Fitting a helical minibinder to serine acetyltransferase

This site on bacterial serine acetyltransferase poses a mixed chemical problem. Its helices display a patch of hydrophobic side chains bordered by arginines and lysines, so a binder has to cover a greasy surface while accommodating positive charge. Nothing here is measured in a lab: both the structures and the verdict on each mutation come from computational prediction.

Target sequence: MYSVDYKRNKGGGHTLRFLRVLRLFQCSKNKIVKFFCKLILRRYRLKYGLEIPAETIIGKGLYLGHAFNITVNDLAVIGDYCNLHKGVVIGRENRGPRKDAPTLGNKVWVGINSAIVGNVIIGDDVLIAPCTYVNCDVPSHSVVFGNPCVIKHRDNATEGYINNINE

Starting binder, 69 residues: SSEDMAILAGIRALIPLTKRTLARVRKRLARARKDPSVSKKEVKEIEEEVHNTKMAIPQLKILARKEAQ

Predicted complex (target, then binder):
């Protein structure tokens, strides 16, 4: 799993070690190894604001662009080949019909400073423009922008944005 | 930082201890395989412990590396 992340994040500095430790936590059967993984991930949370819990369900090929101040709720589900950029929030809602956290499909590109909040389902091949607030379901093959957000259909919405997906 | 160095020091100290544990469990496995009073299930459990102990060493080495960038 880390090898797919590596291919997408080459030259990424602290991002590569963060992802290696995250994947090691999730694949290791050794309690001591897992314990030290969490200690190291806590250091990344404190130093870079990388708040991605070790237990988060995240598919292969995660890309972290400008990997600072990225916040993911531990109930979130993120599919394969997703891009999370600086300042992104994948957060939970505490009340109402959208209580809990988002589920993202495959090939979701989340632009800088965007927020996806609540128990919403984001489809596959979705481009979320920078500074977008998403609190509703988003169909596959969409471009999303604004606050409140506007959803527009686009076949191959993430073409040219999600790269290096060969295994 | 002193916290990062303490974490790395702890991991690095566990590597030789884990290698010694591996040597002990390998000897236990060799004895169990020769002992007709030890069941196939018991041998398999020791084989699993050997495997898991062996795999922990490269995993600890991964964690023990200082970030180069």
């Amino acid at each position: 799993m880390y090898s797919v992340d590596y291919k997408r994040n080459k030259g990424g500095g602290h991002t590569l070690r963060f992802l290696r430790v995250l994947r090691l936590f999730q694949c290791s059967k050794n309690k001591i190894v897992k314990f030290f993984c969490k200690l190291i991930l806590r250091r990344y949370r404190l130093k870079y604001g990388l708040e991605i819990p070790a237990e988060t369900i995240i598919g292969k090929g995660l890309y972290l662009g400008h990997a600072f101040n990225i916040t993911v709720n531990d109930l979130a589900v993120i599919g394969d080949y997703c891009n999370l950029h600086k300042g992104v929030v994948i957060g939970r809602e505490n009340r109402g019909p959208r209580k809990d956290a988002p589920t993202l499909g495959n090939k979701v590109w989340v632009g800088i400073n965007s927020a996806i909040v609540g128990n919403v389902i984001i489809g596959d091949d979705v481009l979320i423009a920078p500074c977008t607030y998403v609190n509703c379901d988003v169909p596959s093959h969409s471009v999303v922008f604004g606050n409140p957000c506007v959803i527009k259909h686009r076949d191959n919405a993430t073409e040219g944005y999600i790269n290096n997906i060969n295994e | 930082s002193s916290e990062d160095m303490a974490i790395l020091a702890g991991i690095r100290a566990l590597i030789p201890l884990t290698k010694r544990t591996l040597a002990r469990v390998r000897k236990r496995l060799a004895r169990a395989r020769k002992d007709p009073s030890v069941s196939k299930k018991e041998v398999k459990e020791i084989e699993e412990e050997v495997h898991n102990t062996k795999m922990a060493i490269p995993q600890l080495k991964i964690l023990a590396r200082k970030e180069a960038q």

Each mutant is compared with the parent sequence, meaning the best design so far.

The first mutant changes binder Glu67 to Val, in the second helix, where the glutamate rests against target Arg17. The variant shows much poorer predicted binding. It has no reliable bound arrangement, so we can only infer that this parent depends on the glutamate near that arginine.

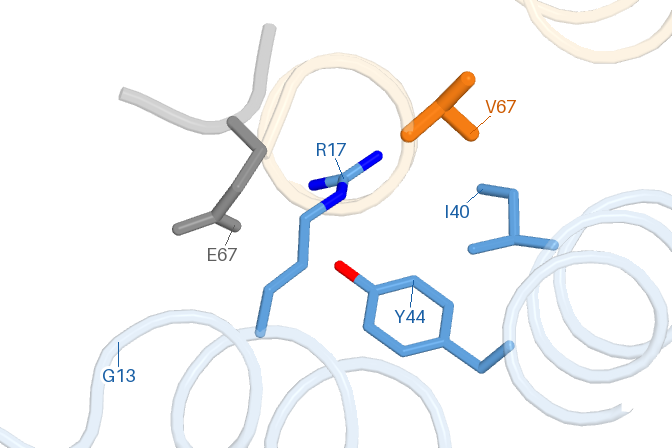
Glu67 to Val overlaid on the parent pose, with the old side chain gray, the new one orange, and target Arg17, Ile40 and Tyr44 blue. Throughout, dashed lines are the polar contacts of just the one model drawn; a bond that most other predictions lack is treated as absent in the text.

Next is Leu17 to Tyr in the binder's first helix, where the leucine makes no consistent target contact. Versus the parent, this is predicted to be about as good a binder, and it is not kept. The tyrosine also stays off the target, which probably explains why little changes.

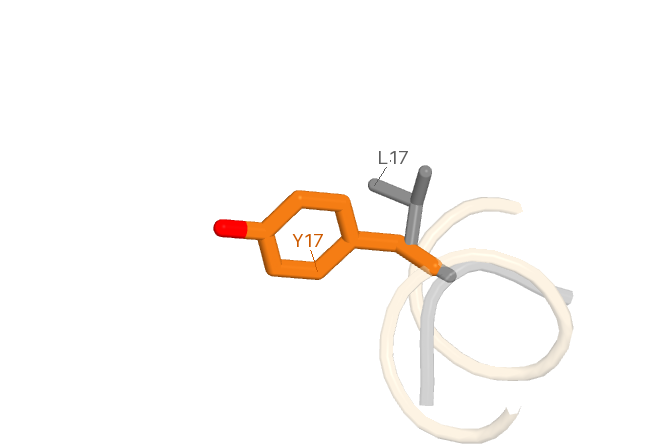
Leu17 to Tyr, with no target residue near enough to draw.

Binder Ile7, in the first helix, lies against target Leu39 and Arg43. If we introduce Ile7 to Trp, what we see is far looser predicted binding. The complex becomes uncertain, perhaps because the indole is too large for this spot.

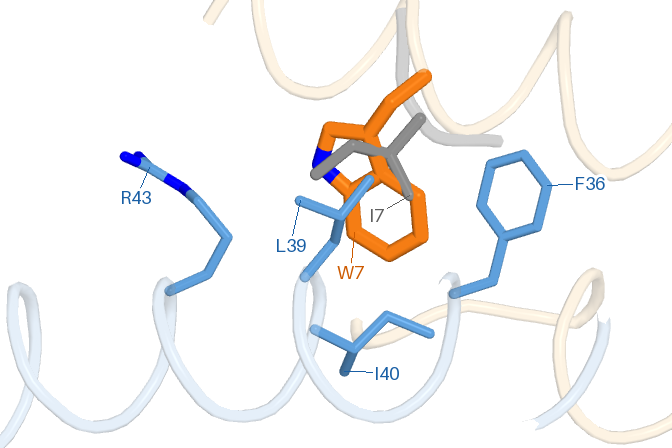
Ile7 to Trp overlaid on the parent pose, by target Phe36, Leu39, Ile40 and Arg43.

Binder Arg65, in the second helix, makes a backbone hydrogen bond to target Arg17 and sits near the like charge of target Arg20. In the Arg65 to Met variant, the modelled interaction is roughly preserved, and the parent stays. Methionine keeps the hydrogen bond and removes the repulsion, which apparently costs little.

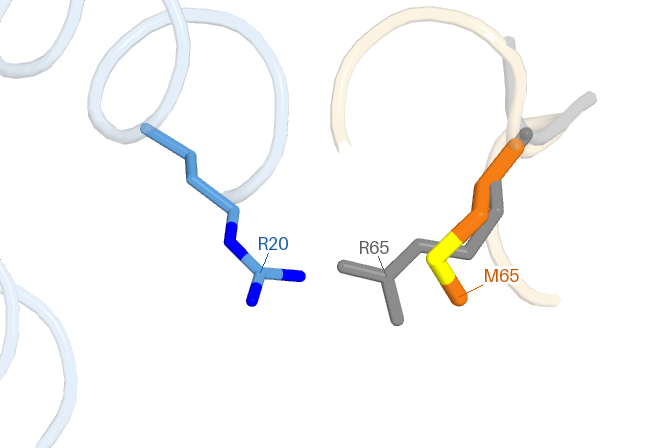
Arg65 to Met beside target Arg20.

Binder Gln59, also in the second helix, touches target Leu24 and Val33 and hydrogen bonds to Ser28. After Gln59 to Arg, computed binding is sharply reduced. No dependable placement emerges; a longer, charged side chain plausibly cannot reproduce the amide's fit at the edge of the hydrophobic patch.

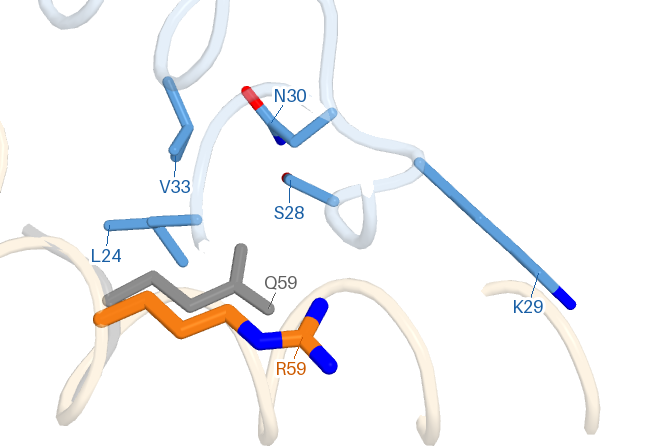
Gln59 to Arg overlaid on the parent pose, near target Leu24, Ser28, Lys29 and Val33.

Binder Glu67 to Tyr replaces the acid beside target Arg17 with a ring. The predicted effect is strongly unfavorable for binding. The binder cannot be placed with confidence, and either the lost charge or the added bulk could be responsible.

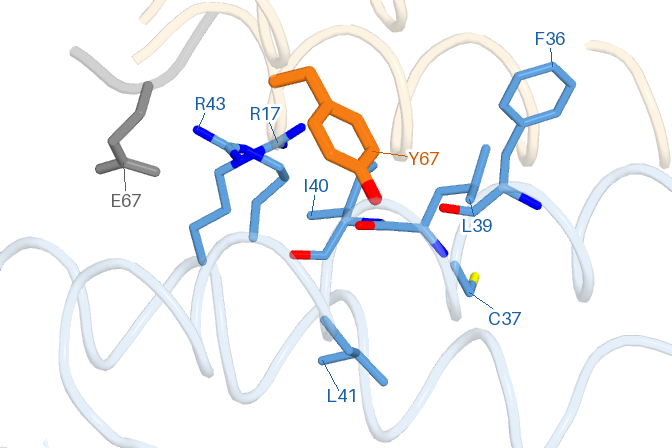
Glu67 to Tyr overlaid on the parent pose, near target Arg17, Phe36, Ile40 and Arg43.

Binder Asp4, early in the first helix, forms salt bridges with target Arg43 and Lys47. The Asp4 to Tyr variant shows much poorer modelled binding. Tyrosine still touches Arg43 and hydrogen bonds to target Arg17, but both bridges vanish, and binder Glu3 and Ile7 lose hold of Arg43. The aspartate seems to anchor this whole end of the helix.

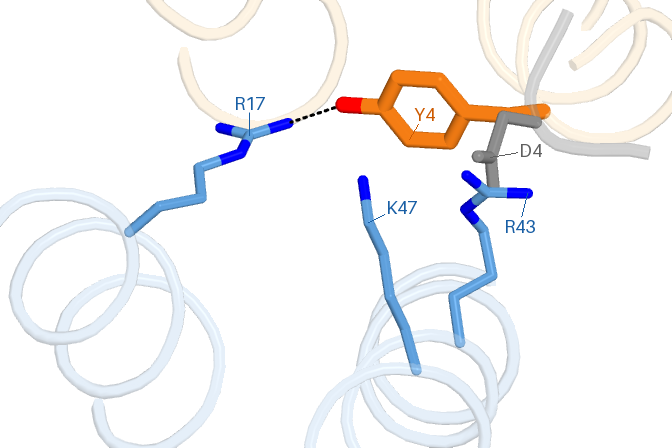
Asp4 to Tyr with target Arg17, Arg43 and Lys47.

Binder Glu67 to Arg reverses the charge lying against target Arg17. Versus the parent, this is predicted to be the far weaker binder. There are no trustworthy contacts to inspect, though repulsion from the target's arginines is a reasonable guess.

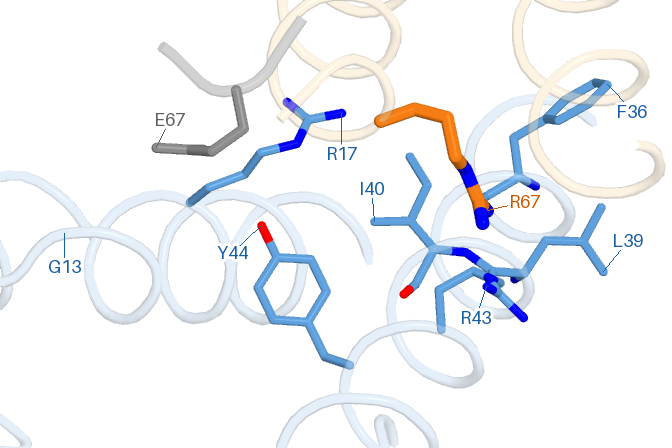
Glu67 to Arg overlaid on the parent pose, near target Arg17, Ile40, Arg43 and Tyr44.

If we introduce binder Ile7 to Phe, at the contact with target Leu39 and Arg43, we get much looser computed binding. The docking is again unresolved. With both aromatics faring badly, this position appears to suit a smaller aliphatic side chain.

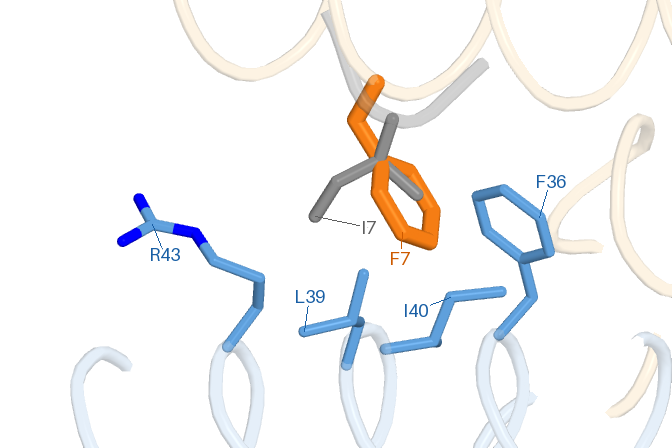
Ile7 to Phe overlaid on the parent pose, by target Phe36, Leu39, Ile40 and Arg43.

Binder Gly10, in the first helix, only grazes target Phe36. In the Gly10 to Tyr variant, the predicted interaction is greatly weakened. No convincing complex forms, possibly because the ring takes space that Phe36 needs.

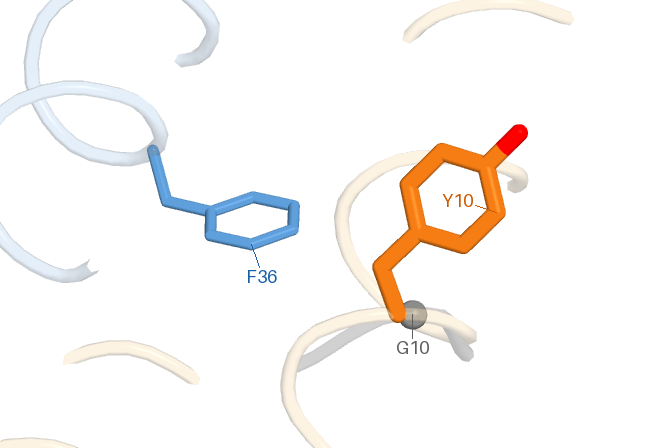
Gly10 to Tyr overlaid on the parent pose, beside target Phe36.

Binder Glu67 to Asp keeps the charge near target Arg17 but shortens the side chain by one carbon. Modelled binding is reduced, though less than with the earlier substitutions here. Aspartate makes no lasting target contact, the binder shifts, and its Ile62 loses a backbone hydrogen bond to Arg17. In this parent, reach seems to matter along with charge.

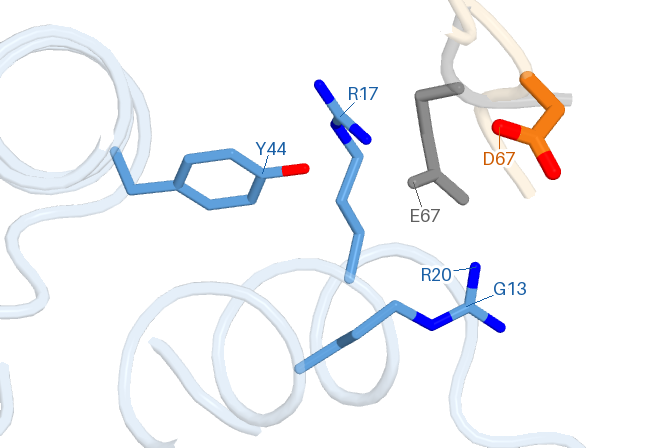
Glu67 to Asp with target Gly13, Arg17, Arg20 and Tyr44.

Binder Ile11 to Tyr alters a first-helix residue that leans on target Phe36. The computed effect is highly unfavorable for binding. The bound geometry is left unclear, but a longer, polar-tipped ring may simply not fit against the phenylalanine.

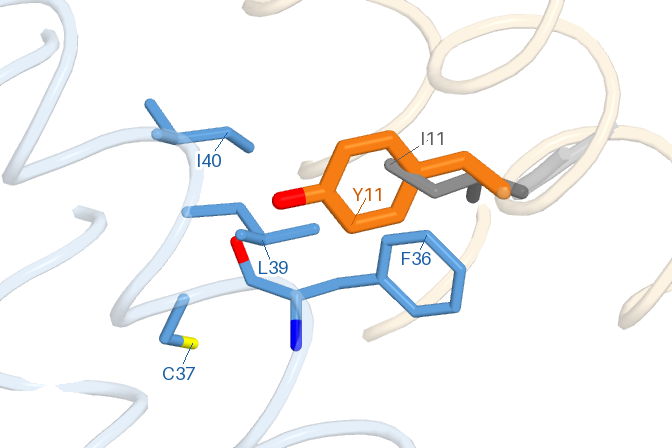
Ile11 to Tyr overlaid on the parent pose, near target Phe36, Cys37, Leu39 and Ile40.

One turn along, binder Leu14 also presses against target Phe36. The Leu14 to Ala variant shows much better predicted binding and becomes the parent sequence. Alanine only brushes target Ile32 and Phe36, so new contacts do not explain the gain. Perhaps the leucine crowds Phe36, and trimming it lets the helices sit more comfortably.

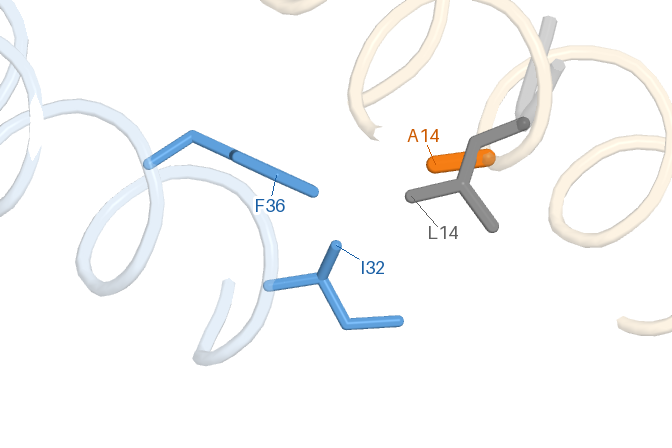
Leu14 to Ala with target Ile32 and Phe36.

Binder Lys66 to Ile changes a second-helix residue with no persistent target contact. Versus the Ala14 parent, this is predicted to be the stronger binder, and it is carried forward. Isoleucine meets target Arg17, Arg20 and Val21, probably burying nonpolar surface against the valine and the arginine stems while removing a positive charge. Its neighbor Glu67 now touches target Ile40 and forms a salt bridge with Arg43, while binder Ser1 and Leu63 give up some contacts.

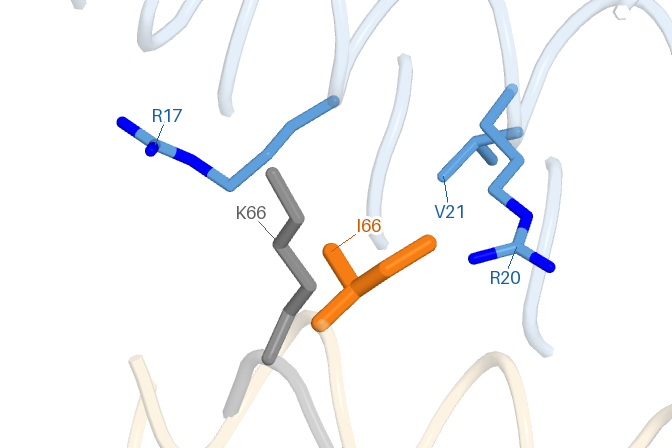
Lys66 to Ile with target Arg17, Arg20 and Val21.

Now take binder Glu67 to Val in the parent carrying Ala14 and Ile66, where the glutamate contacts target Ile40 and Arg43. What we see is tighter predicted binding, and the mutation is kept. Valine sits against Ile40, binder Ser1 and Asp4 regain polar links to target Arg43 and Lys47 respectively, and binder Leu63 returns to target Phe36. The same mutation is badly unfavorable in the starting design. A likely explanation is that Ile66 now covers Arg17, freeing position 67 for hydrophobic packing, although a role for Ala14 cannot be excluded.

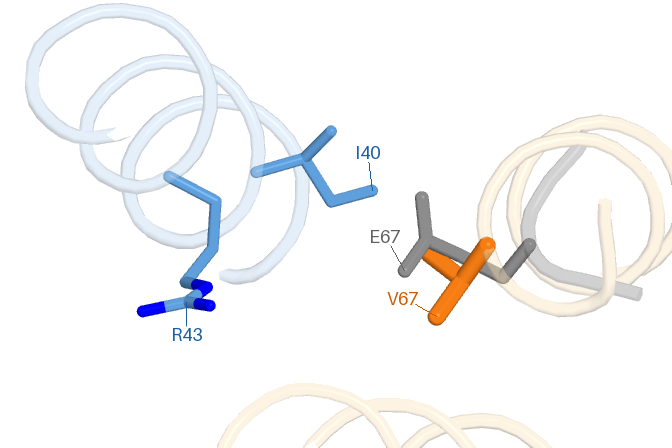
Glu67 to Val with target Ile40 and Arg43.

Binder Leu63, in the second helix, nestles among target Val21, Leu24, Phe36, Cys37 and Ile40. In the Leu63 to Tyr variant, the modelled interaction is severely weakened. Tyrosine keeps all those neighbors and adds Val33, so the contacts alone do not explain the loss. Its bulk or its hydroxyl may suit this nonpolar hollow poorly.

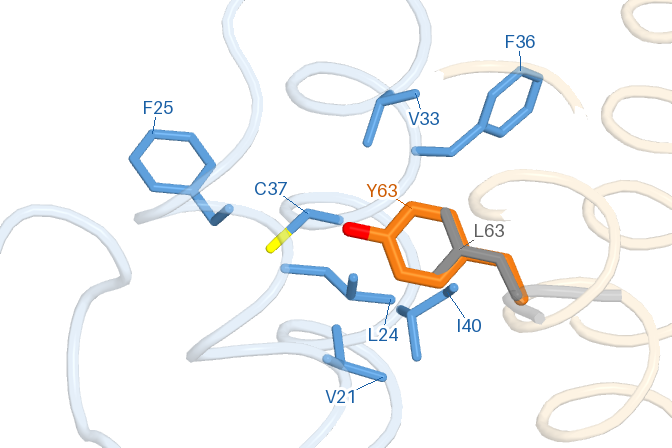
Leu63 to Tyr among target Val21, Leu24, Val33, Phe36, Cys37 and Ile40.

Binder Asn52, earlier in that helix, lies against target Lys29. After Asn52 to Glu, computed binding is essentially unchanged, and the parent stands. Glutamate touches the same lysine without forming a salt bridge, which may be why the charge adds nothing evident.

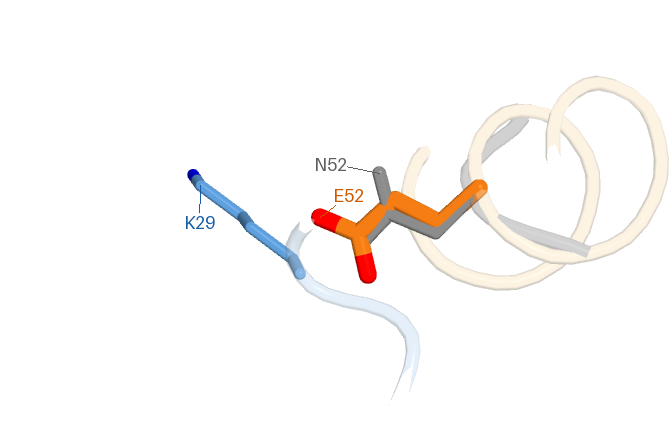
Asn52 to Glu beside target Lys29.

The best design of the series combines Leu14 to Ala, Lys66 to Ile and Glu67 to Val. Its interface is confidently modelled, and its predicted binding is far better than that of the start.

Final sequence: SSEDMAILAGIRAAIPLTKRTLARVRKRLARARKDPSVSKKEVKEIEEEVHNTKMAIPQLKILARIVAQ

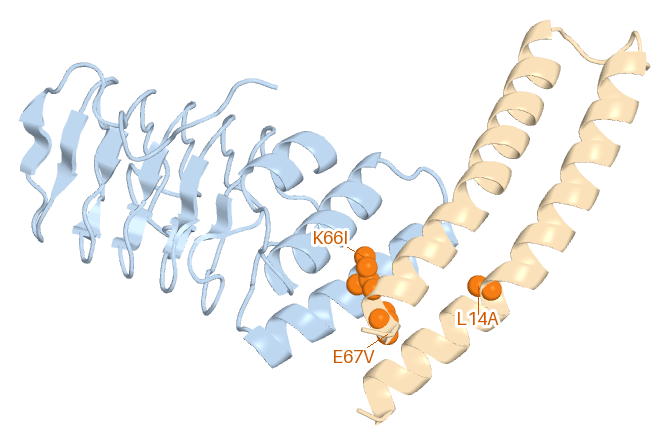
The final complex, with the target pale blue, the binder pale orange and the side chains that differ from the start as orange spheres.

For this target, the predictions favor a binding face of compact aliphatic side chains. Binder Leu63 fills the hydrophobic center, Ile66 covers target Val21 and the adjacent arginines, and Ile7 and Ile11 meet target Leu39 and Phe36. Binder positions 10 and 14, also facing Phe36, do best small. At position 67, valine is favored once Ala14 and Ile66 are present, and glutamate in the starting background.

Around the rim, the predictions favor an acid at binder position 4 for target Arg43 and Lys47, and glutamine at 59 for target Ser28. They argue against aromatics at binder positions 4, 7, 10, 11, 63 and 67, and against arginine at 59 or 67, at least in the backgrounds tried.